# Reading a nanobody interface with the UPF0235 protein OMAG_001070

The target is the UPF0235 protein OMAG_001070 from Candidatus Omnitrophota, and the sequence used here may be a single domain of it. The site combines the strand at its N terminus, neighbouring strands and a turn, and the end of a helix. All structures and effects on binding described here are computed, not measured, and may be mistaken.

Target sequence: MRIEIKVIPKSSRVLVSEENGILKVYVRDAPDKGKANKSVIELIAEKYNVSKNKVKIIRGETSRNKILEIEL

Starting nanobody (VHH), 125 residues: QVQLQESGGGLVQAGGSLRLSCAASGRTRSIQIMGWFRQAPGKEREFVAAISWFFGSTKYVDSVKGRFTISRDNSKNTVYLEMNSLKPEDTAVYYCGALEFHNPLWDRPEKYDYWGQGTQVTVSS

Co-folded model of the target and the binder:
């Protein structure tokens, strides 16, 4: 299954929230160097109760707007 | 893979109420959004309401706000549409749709992956 998310980097909050139909993923990491992407994958894997290798960024690797694929 | 079955349609007088149900079966864990759409003769299928399966957020077309309520019962894999203060212009075939891609486009019928067969709602004056 797929989800479209918006990443909110440098946040004091760490969570997944649905706001006006948009899935927002709040992470502490800066937006660069792949650290935010690792935190996003970890949070989504935890939220959907799957292992991290079941979560892939399939679009928007370098963008705050991403499409993820989750293998259930 | 996912089957949808609507029920609860019928004939009702203006000002009346109906409750529609949509039961999902099959691989229901993949469902992200459930929506209600309607189609009157000679018109395109239009958005009525949708609900996020996991998060519970809702969206409505303006013409039904305050009159219609969408809800879900995850234990029964079922979505409901409570329709109050019905008007003749609400007359249509009502379709339940399921969307496996969580994105903000809940009101776009072409984005939905599965559809029920529809249930007729007729509101007489």
């Amino acid at each position: 299954m797929r989800i479209e998310i918006k990443v909110i980097p440098k946040s004091s909050r760490v969570l997944v929230s649905e706001e006006n139909g948009i899935l927002k993923v709040y992470v502490r990491d800066a937006p660069d160097k792949g650290k935010a992407n690792k935190s996003v994958i970890e949070l989504i894997a935890e939220k959907y109760n799957v292992s991290k290798n079941k979560v892939k960024i399939i679009r928007g690797e370098t963008s705050r707007n991403k499409i993820l694929e989750i293998e259930l | 893979q996912v089957q949808l079955q609507e029920s609860g349609g019928g004939l009702v007088q203006a000002g009346g109420s109906l409750r529609l149900s949509c039961a999902a079966s099959g691989r229901t864990r993949s469902i992200q959004i459930m929506g209600w759409f309607r189609q009157a003769p000679g018109k395109e299928r239009e958005f009525v309401a949708a609900i996020s399966w996991f998060f519970g957020s809702t969206k409505y077309v303006d013409s039904v706000k305050g009159r219609f309520t969408i809800s879900r019962d995850n234990s029964k894999n079922t979505v409901y549409l409570e329709m109050n203060s019905l008007k003749p212009e609400d007359t249509a075939v009502y379709y339940c749709g399921a969307l496996e891609f969580h994105n903000p486009l809940w009101d776009r019928p072409e984005k939905y992956d599965y559809w029920g067969q529809g249930t007729q709602v007729t509101v007489s004056s």

Residues are numbered sequentially along each chain, with no antibody numbering scheme. Each variant is made from, and compared with, the best design so far, called the working design.

In the starting model, the binder's CDR3 lies along the target's first strand. Binder F101 packs against target R2, I3, E4 and I67. Binder H102 pairs its backbone with R2 and E4, rests on I3 and L23, and hydrogen bonds to E18. Further along the loop, N103, P104 and W106 meet the target around E4, I22 and G21, respectively.

From CDR2, S52 and S57 also hydrogen bond to target E18, while F55 sits against V16, E18, L23 and K47. From CDR1, R29 and Q32 reach the target's terminal residues, L72 and M1.

## CDR2 and the rim of the site

What happens when the binder takes F to P at position 55 and G to A at position 56? The pair is predicted to be strongly deleterious. F55 lay against target V16, E18, L23 and K47, G56 had no lasting contact, and the variant cannot be docked with confidence. Proline removes the aromatic ring and both changes restrict the backbone, so either could be responsible.

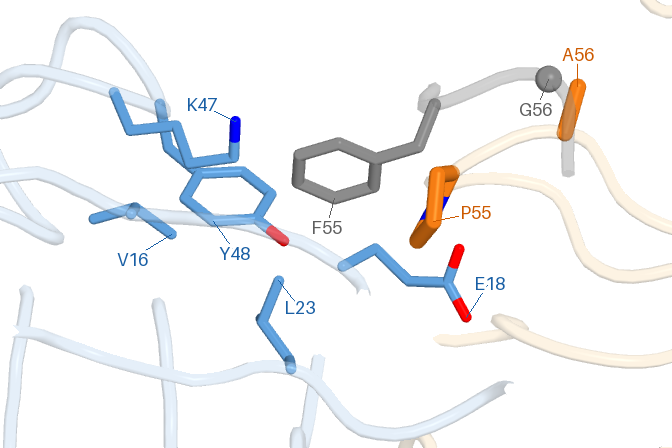
F to P at position 55 and G to A at position 56 near target V16, E18, L23, K47 and Y48, with old side chains in gray, new ones in orange and target residues in blue. Each close-up shows one of several predicted models, with close polar atoms joined by dashes; the discussion ignores those that don't recur across predictions.

How does the design respond to F to S at position 54 together with E to Y at position 100? Predicted affinity stays about level. Binder F54 had no steady partner, and serine only grazes target Y48. At position 100, glutamate and tyrosine alike just brush target M1 and R2. Neither side chain seems to contribute much in this pose.

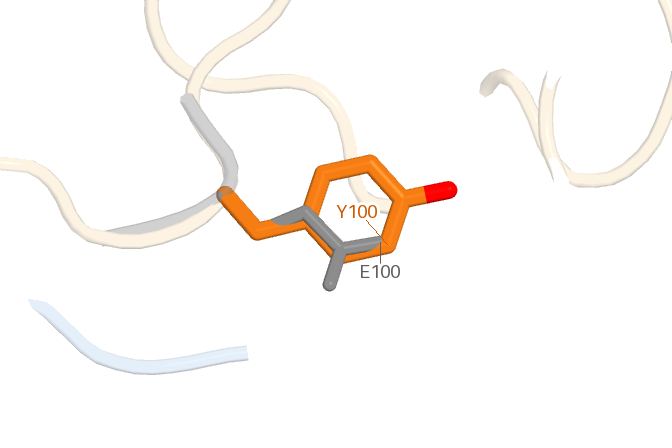
E to Y at position 100, with no target residue close enough to be drawn.

What about S to A at position 30, in CDR1? This change is predicted to be neutral. Both residues skim target M1 and L72, which suggests that the serine hydroxyl has no important role at this edge. The starting sequence remains the working design.

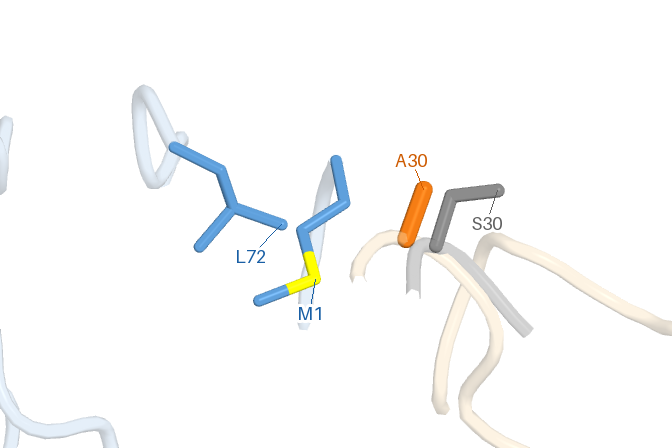
S to A at position 30, beside target M1 and L72.

## CDR3 and the target's first strand

What follows from F to Y at position 101? Predicted affinity falls. The binder's phenylalanine packed against target R2, I3, E4 and I67, whereas the tyrosine variant has no reliable pose. The only addition is a hydroxyl, so this spot may lack either the room or a partner for a polar group.

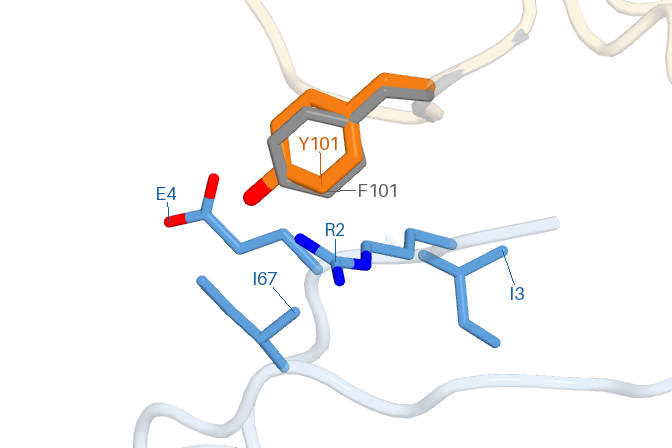
F to Y at position 101, with target R2, I3, E4 and I67.

How do F to V at position 101 and H to V at position 102 fare together? The result is a large predicted loss. These binder residues supplied the packing around target I3, the backbone pairing with R2 and E4, and a hydrogen bond to E18. With valines, the model finds no convincing placement. Valine suits strands, but it has neither the reach of a ring nor a polar group for E18. The variant does not separate the two changes.

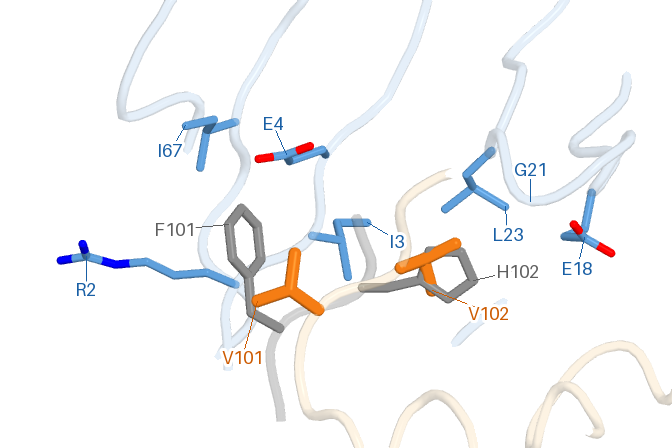
F to V at position 101 and H to V at position 102, with target R2, I3, E4, E18, L23 and I67.

What does P to Q at position 104 do? Predicted affinity rises sharply, and the variant becomes the working design. Glutamine packs on target I22 as proline did, so the telling differences lie elsewhere. Binder E100 gains a backbone-to-backbone hydrogen bond with target R2, and the backbone of S57 bonds to E18, while W106 leaves E18. Removing proline's constraint may let CDR3 settle better along the strand, although the local contact does not show why glutamine in particular suits.

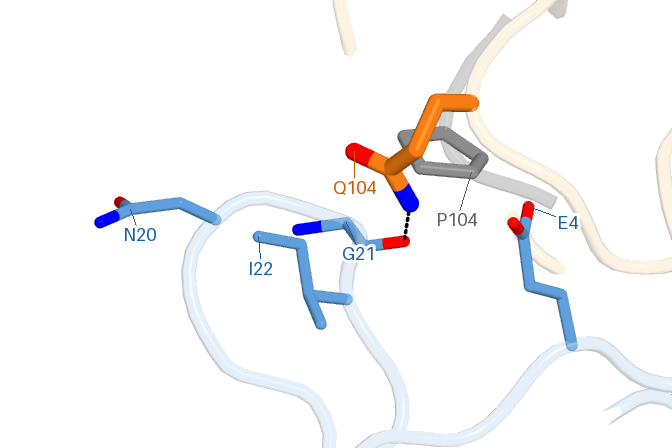
P to Q at position 104, near target E4, N20, G21 and I22.

What comes of E to I at position 100 combined with Q to M at position 104? Together they are predicted to be highly deleterious. Methionine still rests on target I22, but isoleucine only brushes M1 and R2, without the backbone bond that E100 made. Binder S57 loses its backbone bond to E18, and W106 returns to that target residue. The contacts thus resemble the starting arrangement, though neither change can be singled out as the cause.

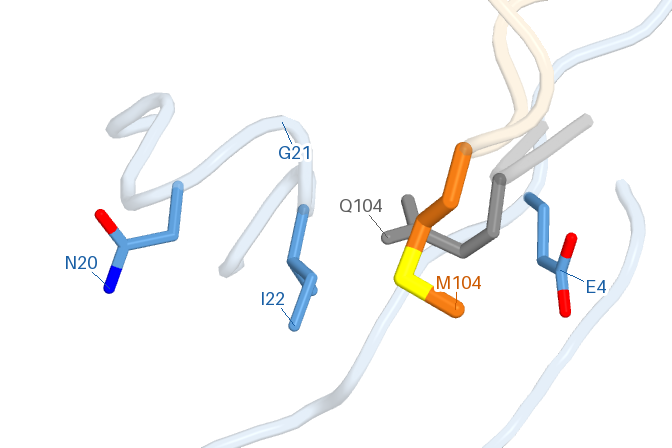
Q to M at position 104, near target E4, N20, G21 and I22.

## The turn and the patch around target L23

What is the effect of K to R at position 59? There is no clear predicted gain or loss. Lysine and arginine both make only glancing contact with the target's turn at N20 and G21. Exchanging one long, positive side chain for another at the periphery probably alters little.

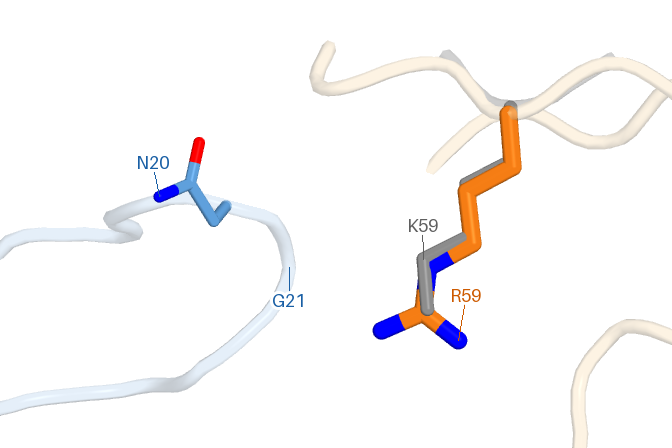
K to R at position 59, beside target N20 and G21.

And F to I at position 55? Predicted affinity drops steeply. The binder's ring spanned target V16, E18, L23 and K47, and with isoleucine the pose becomes uncertain. Hydrophobicity alone appears insufficient: a shorter, branched side chain may fail to cover the patch as a flat ring does.

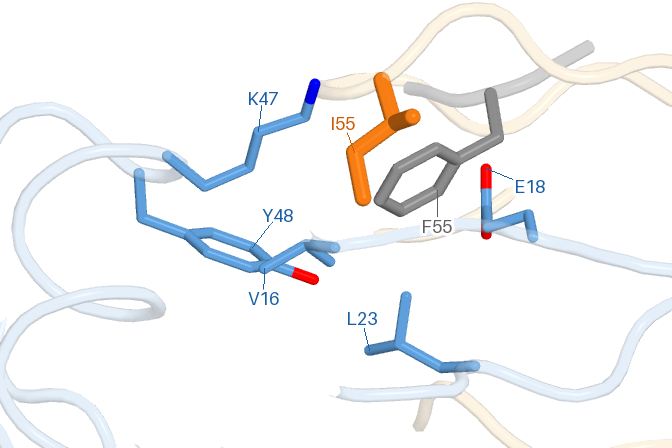
F to I at position 55, with target V16, E18, L23, K47 and Y48.

## The centre of CDR3

How does F to V at position 101 behave alongside Q to P at position 104? The predicted loss is large. No dependable pose remains to replace the packing of F101 around target I3 and I67 or of Q104 on I22. Restoring proline undoes the earlier predicted gain, but the starting design had that proline and still docked. Since this variant differs from the start only by V101, the missing ring probably explains the missing pose.

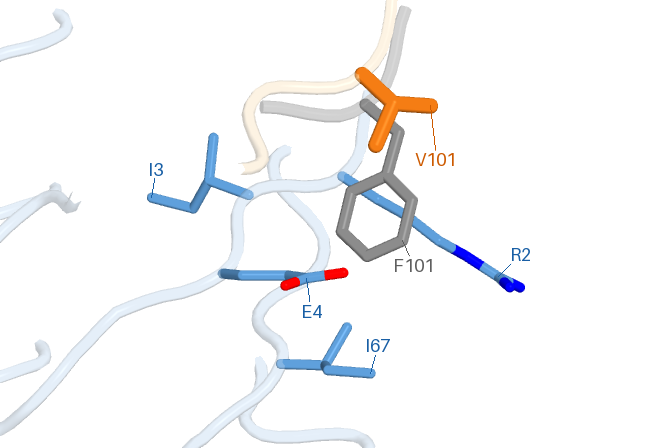
F to V at position 101, with target R2, I3, E4 and I67.

What if the changes are F to I at position 101 and N to F at position 103? This combination is predicted to be severely deleterious. Binder N103 only grazed target E4 and G21 in the working design, while F101 was well packed, and the variant has no trustworthy placement. The result fits a need for phenylalanine at 101, though a bulky residue at 103 could also interfere.

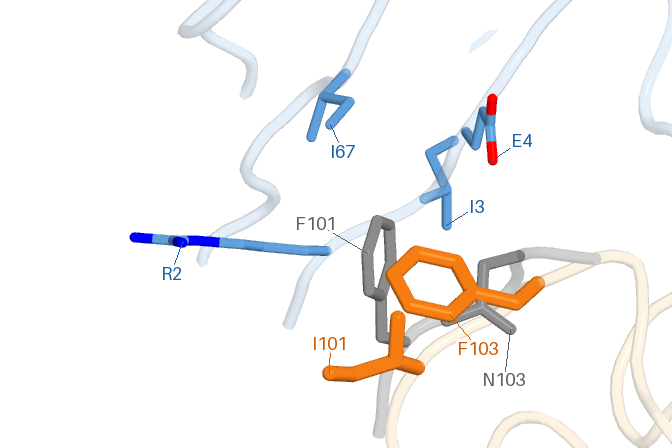
F to I at position 101 and N to F at position 103, with target R2, I3, E4 and I67.

## Target E18 and the end of the helix

What does S to N at position 52 bring? It brings a steep fall in predicted affinity. Asparagine keeps the hydrogen bond to target E18 and adds packing against it. However, the backbone bonds from binder S57 to E18 and from E100 to R2 disappear, and W106 moves back onto E18. The larger side chain may crowd the glutamate and shift the binder, so keeping a local bond need not preserve the interface.

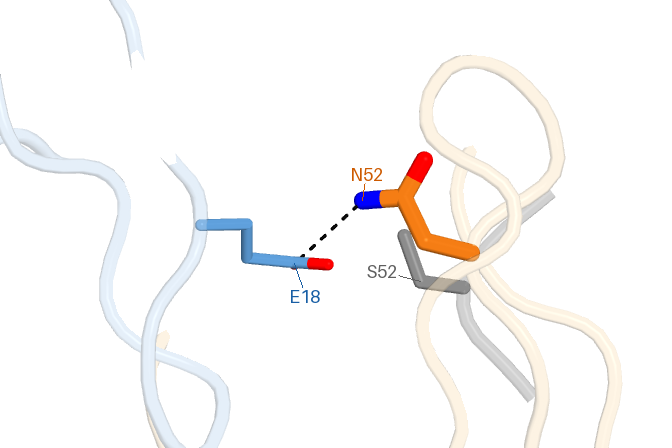
S to N at position 52, next to target E18.

How does F to Y at position 54 turn out? It is predicted to be beneficial and is carried into the working design. Binder F54, which by this stage packed on target K47, gives way to a tyrosine that packs on Y48. Binder Q32 also gains packing on Y48, and N103 on E4. A ring with a polar tip may suit this partly exposed helix end, although no hydrogen bond from the new hydroxyl is evident to explain the gain.

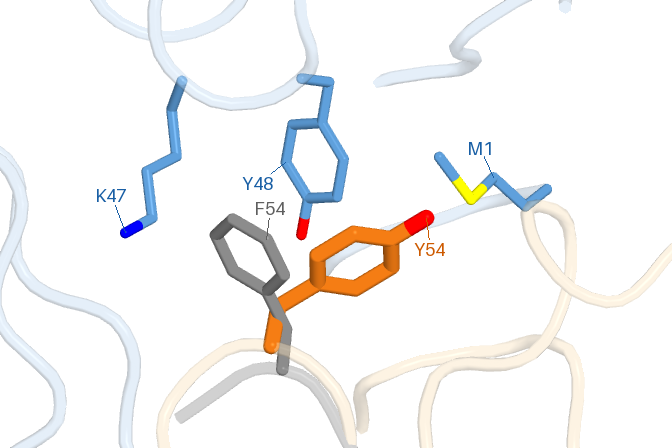
F to Y at position 54, near target M1, K47 and Y48.

What happens with F to L at position 55? Predicted affinity falls a long way. The contacts of F55 with target V16, E18, L23 and K47 give way to an unresolved pose. Leucine branches further from the backbone than isoleucine yet fares similarly, which suggests that the ring's size and flatness matter more than the position of a branch.

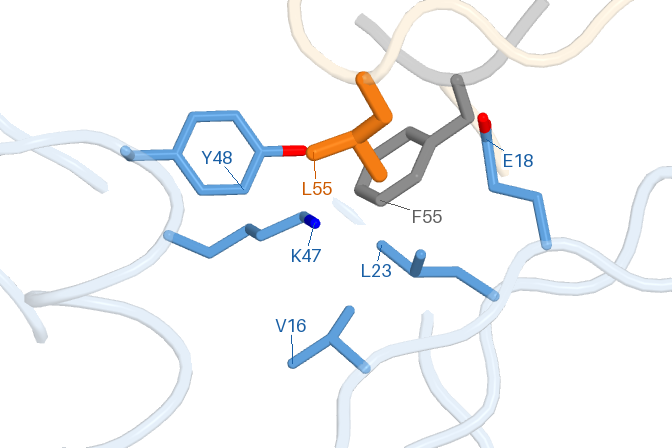
F to L at position 55, with target V16, E18, L23, K47 and Y48.

What is the result of Q to Y at position 32, in CDR1? A large loss is predicted. In the working design, glutamine packs on target M1 and Y48 and hydrogen bonds to Y48. With tyrosine, the binder cannot be placed reliably. A rigid ring may be too bulky for a space that a slim, flexible amide can enter.

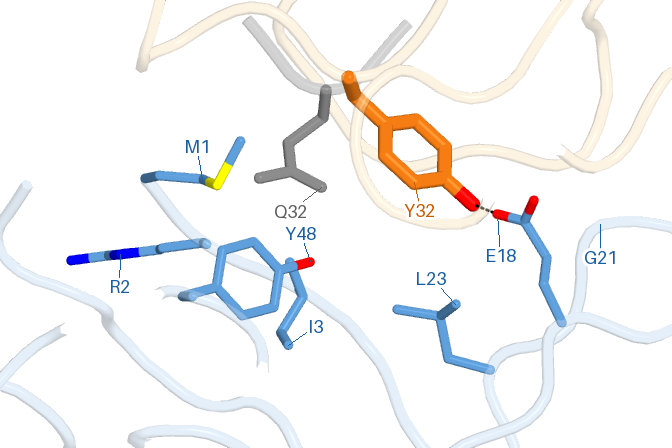
Q to Y at position 32, with target residues including M1, R2, I3 and Y48.

How does Y to I at position 54 compare? The change is predicted to be deleterious. Isoleucine still packs on target Y48, but the contacts of binder Q32 with Y48 and of N103 with E4 loosen, while H102 and W106 gain packing on E18. The packing that arrived with tyrosine leaves with it, suggesting that Y54 helps set how the binder sits.

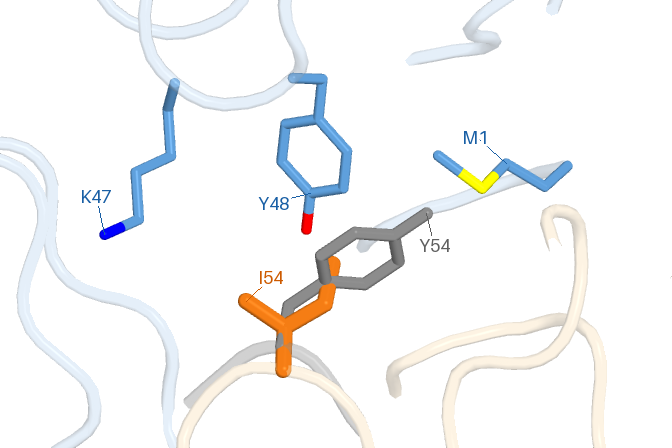
Y to I at position 54, near target M1, K47 and Y48.

What about F to W at position 55? Predicted affinity is essentially unchanged, and the working design keeps phenylalanine. Tryptophan retains the packing on target V16, E18, L23 and K47, and adds both packing and a hydrogen bond with Y48. The patch appears to accept a larger aromatic, but the contacts do not explain why these additions bring no gain.

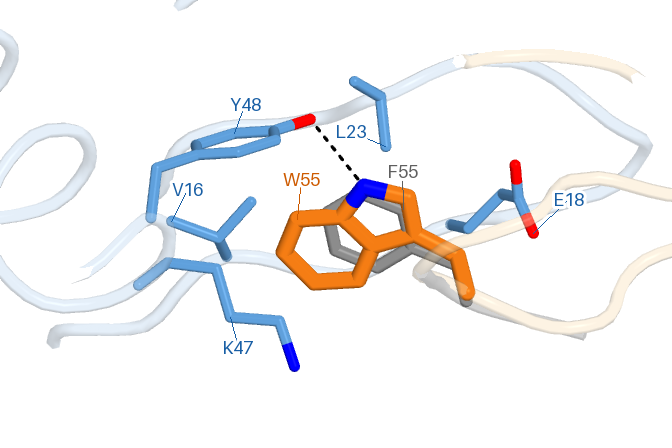
F to W at position 55, with target V16, E18, L23, K47 and Y48.

What do F to Y at position 55 and G to T at position 56 do together? Predicted affinity rises, and both changes join the working design. Y55 keeps the old packing and also packs on and hydrogen bonds to target Y48. Where G56 hardly reached target E18, T56 bonds to it through its backbone. Binder S57 gains a bond to the backbone of G21, and H102 packs on E18. Neither change is isolated, and since tryptophan made similar contacts with a neutral result, the bond to Y48 cannot simply take the credit.

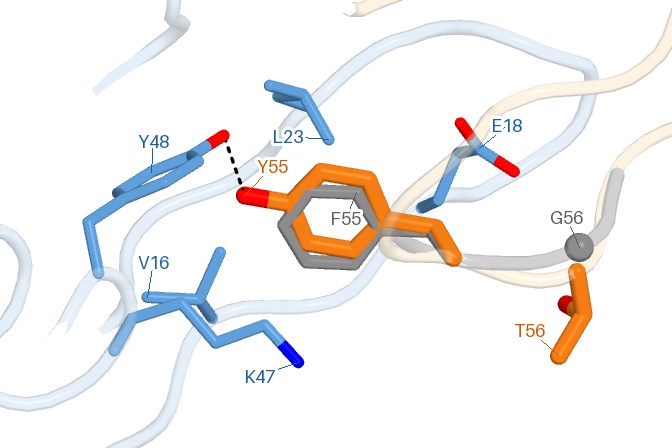
F to Y at position 55 and G to T at position 56, with target V16, E18, L23, K47 and Y48.

## The whole interface

The best design overall carries F to Y at positions 54 and 55, G to T at position 56 and P to Q at position 104. It shows a large predicted gain over the start, and its interface is modelled with confidence. In this model, binder R29 also hydrogen bonds to the backbone of target Y48, Q104 bonds to the backbone of G21, and the backbone of Y54 bonds to K47.

Final sequence: QVQLQESGGGLVQAGGSLRLSCAASGRTRSIQIMGWFRQAPGKEREFVAAISWYYTSTKYVDSVKGRFTISRDNSKNTVYLEMNSLKPEDTAVYYCGALEFHNQLWDRPEKYDYWGQGTQVTVSS

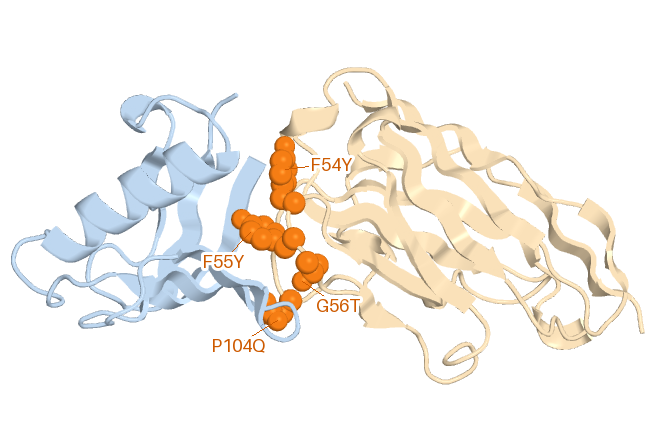
The whole final complex, with the target in pale blue, the binder in pale orange and the side chains that differ from the start as orange spheres.

## What this target wants from a binder

Along the target's first strand, the predictions favor a CDR3 that pairs its backbone with R2 and E4 through binder positions 100 and 102. They favor phenylalanine at 101 against I3 and I67, and retain histidine at 102 reaching to E18, although that histidine is never changed alone. At 104, glutamine is preferred to proline.

Around target E18, the predictions favor small polar side chains and backbone hydrogen bonds, as supplied by binder S52, T56 and S57. The patch formed by target V16, L23 and K47 calls for an aromatic ring at 55, with tyrosine favored in combination with T56. Beside target Y48, tyrosine at 54 and glutamine at 32 are preferred. Positions 30 and 59 tolerate the conservative changes tried.

The predictions argue against aliphatic side chains at 55, tyrosine or smaller branched residues at 101, isoleucine in place of tyrosine at 54, and extra bulk at 32 or 52. Above all, they favor changes that preserve the hydrogen bonds to the target's first strand and to E18.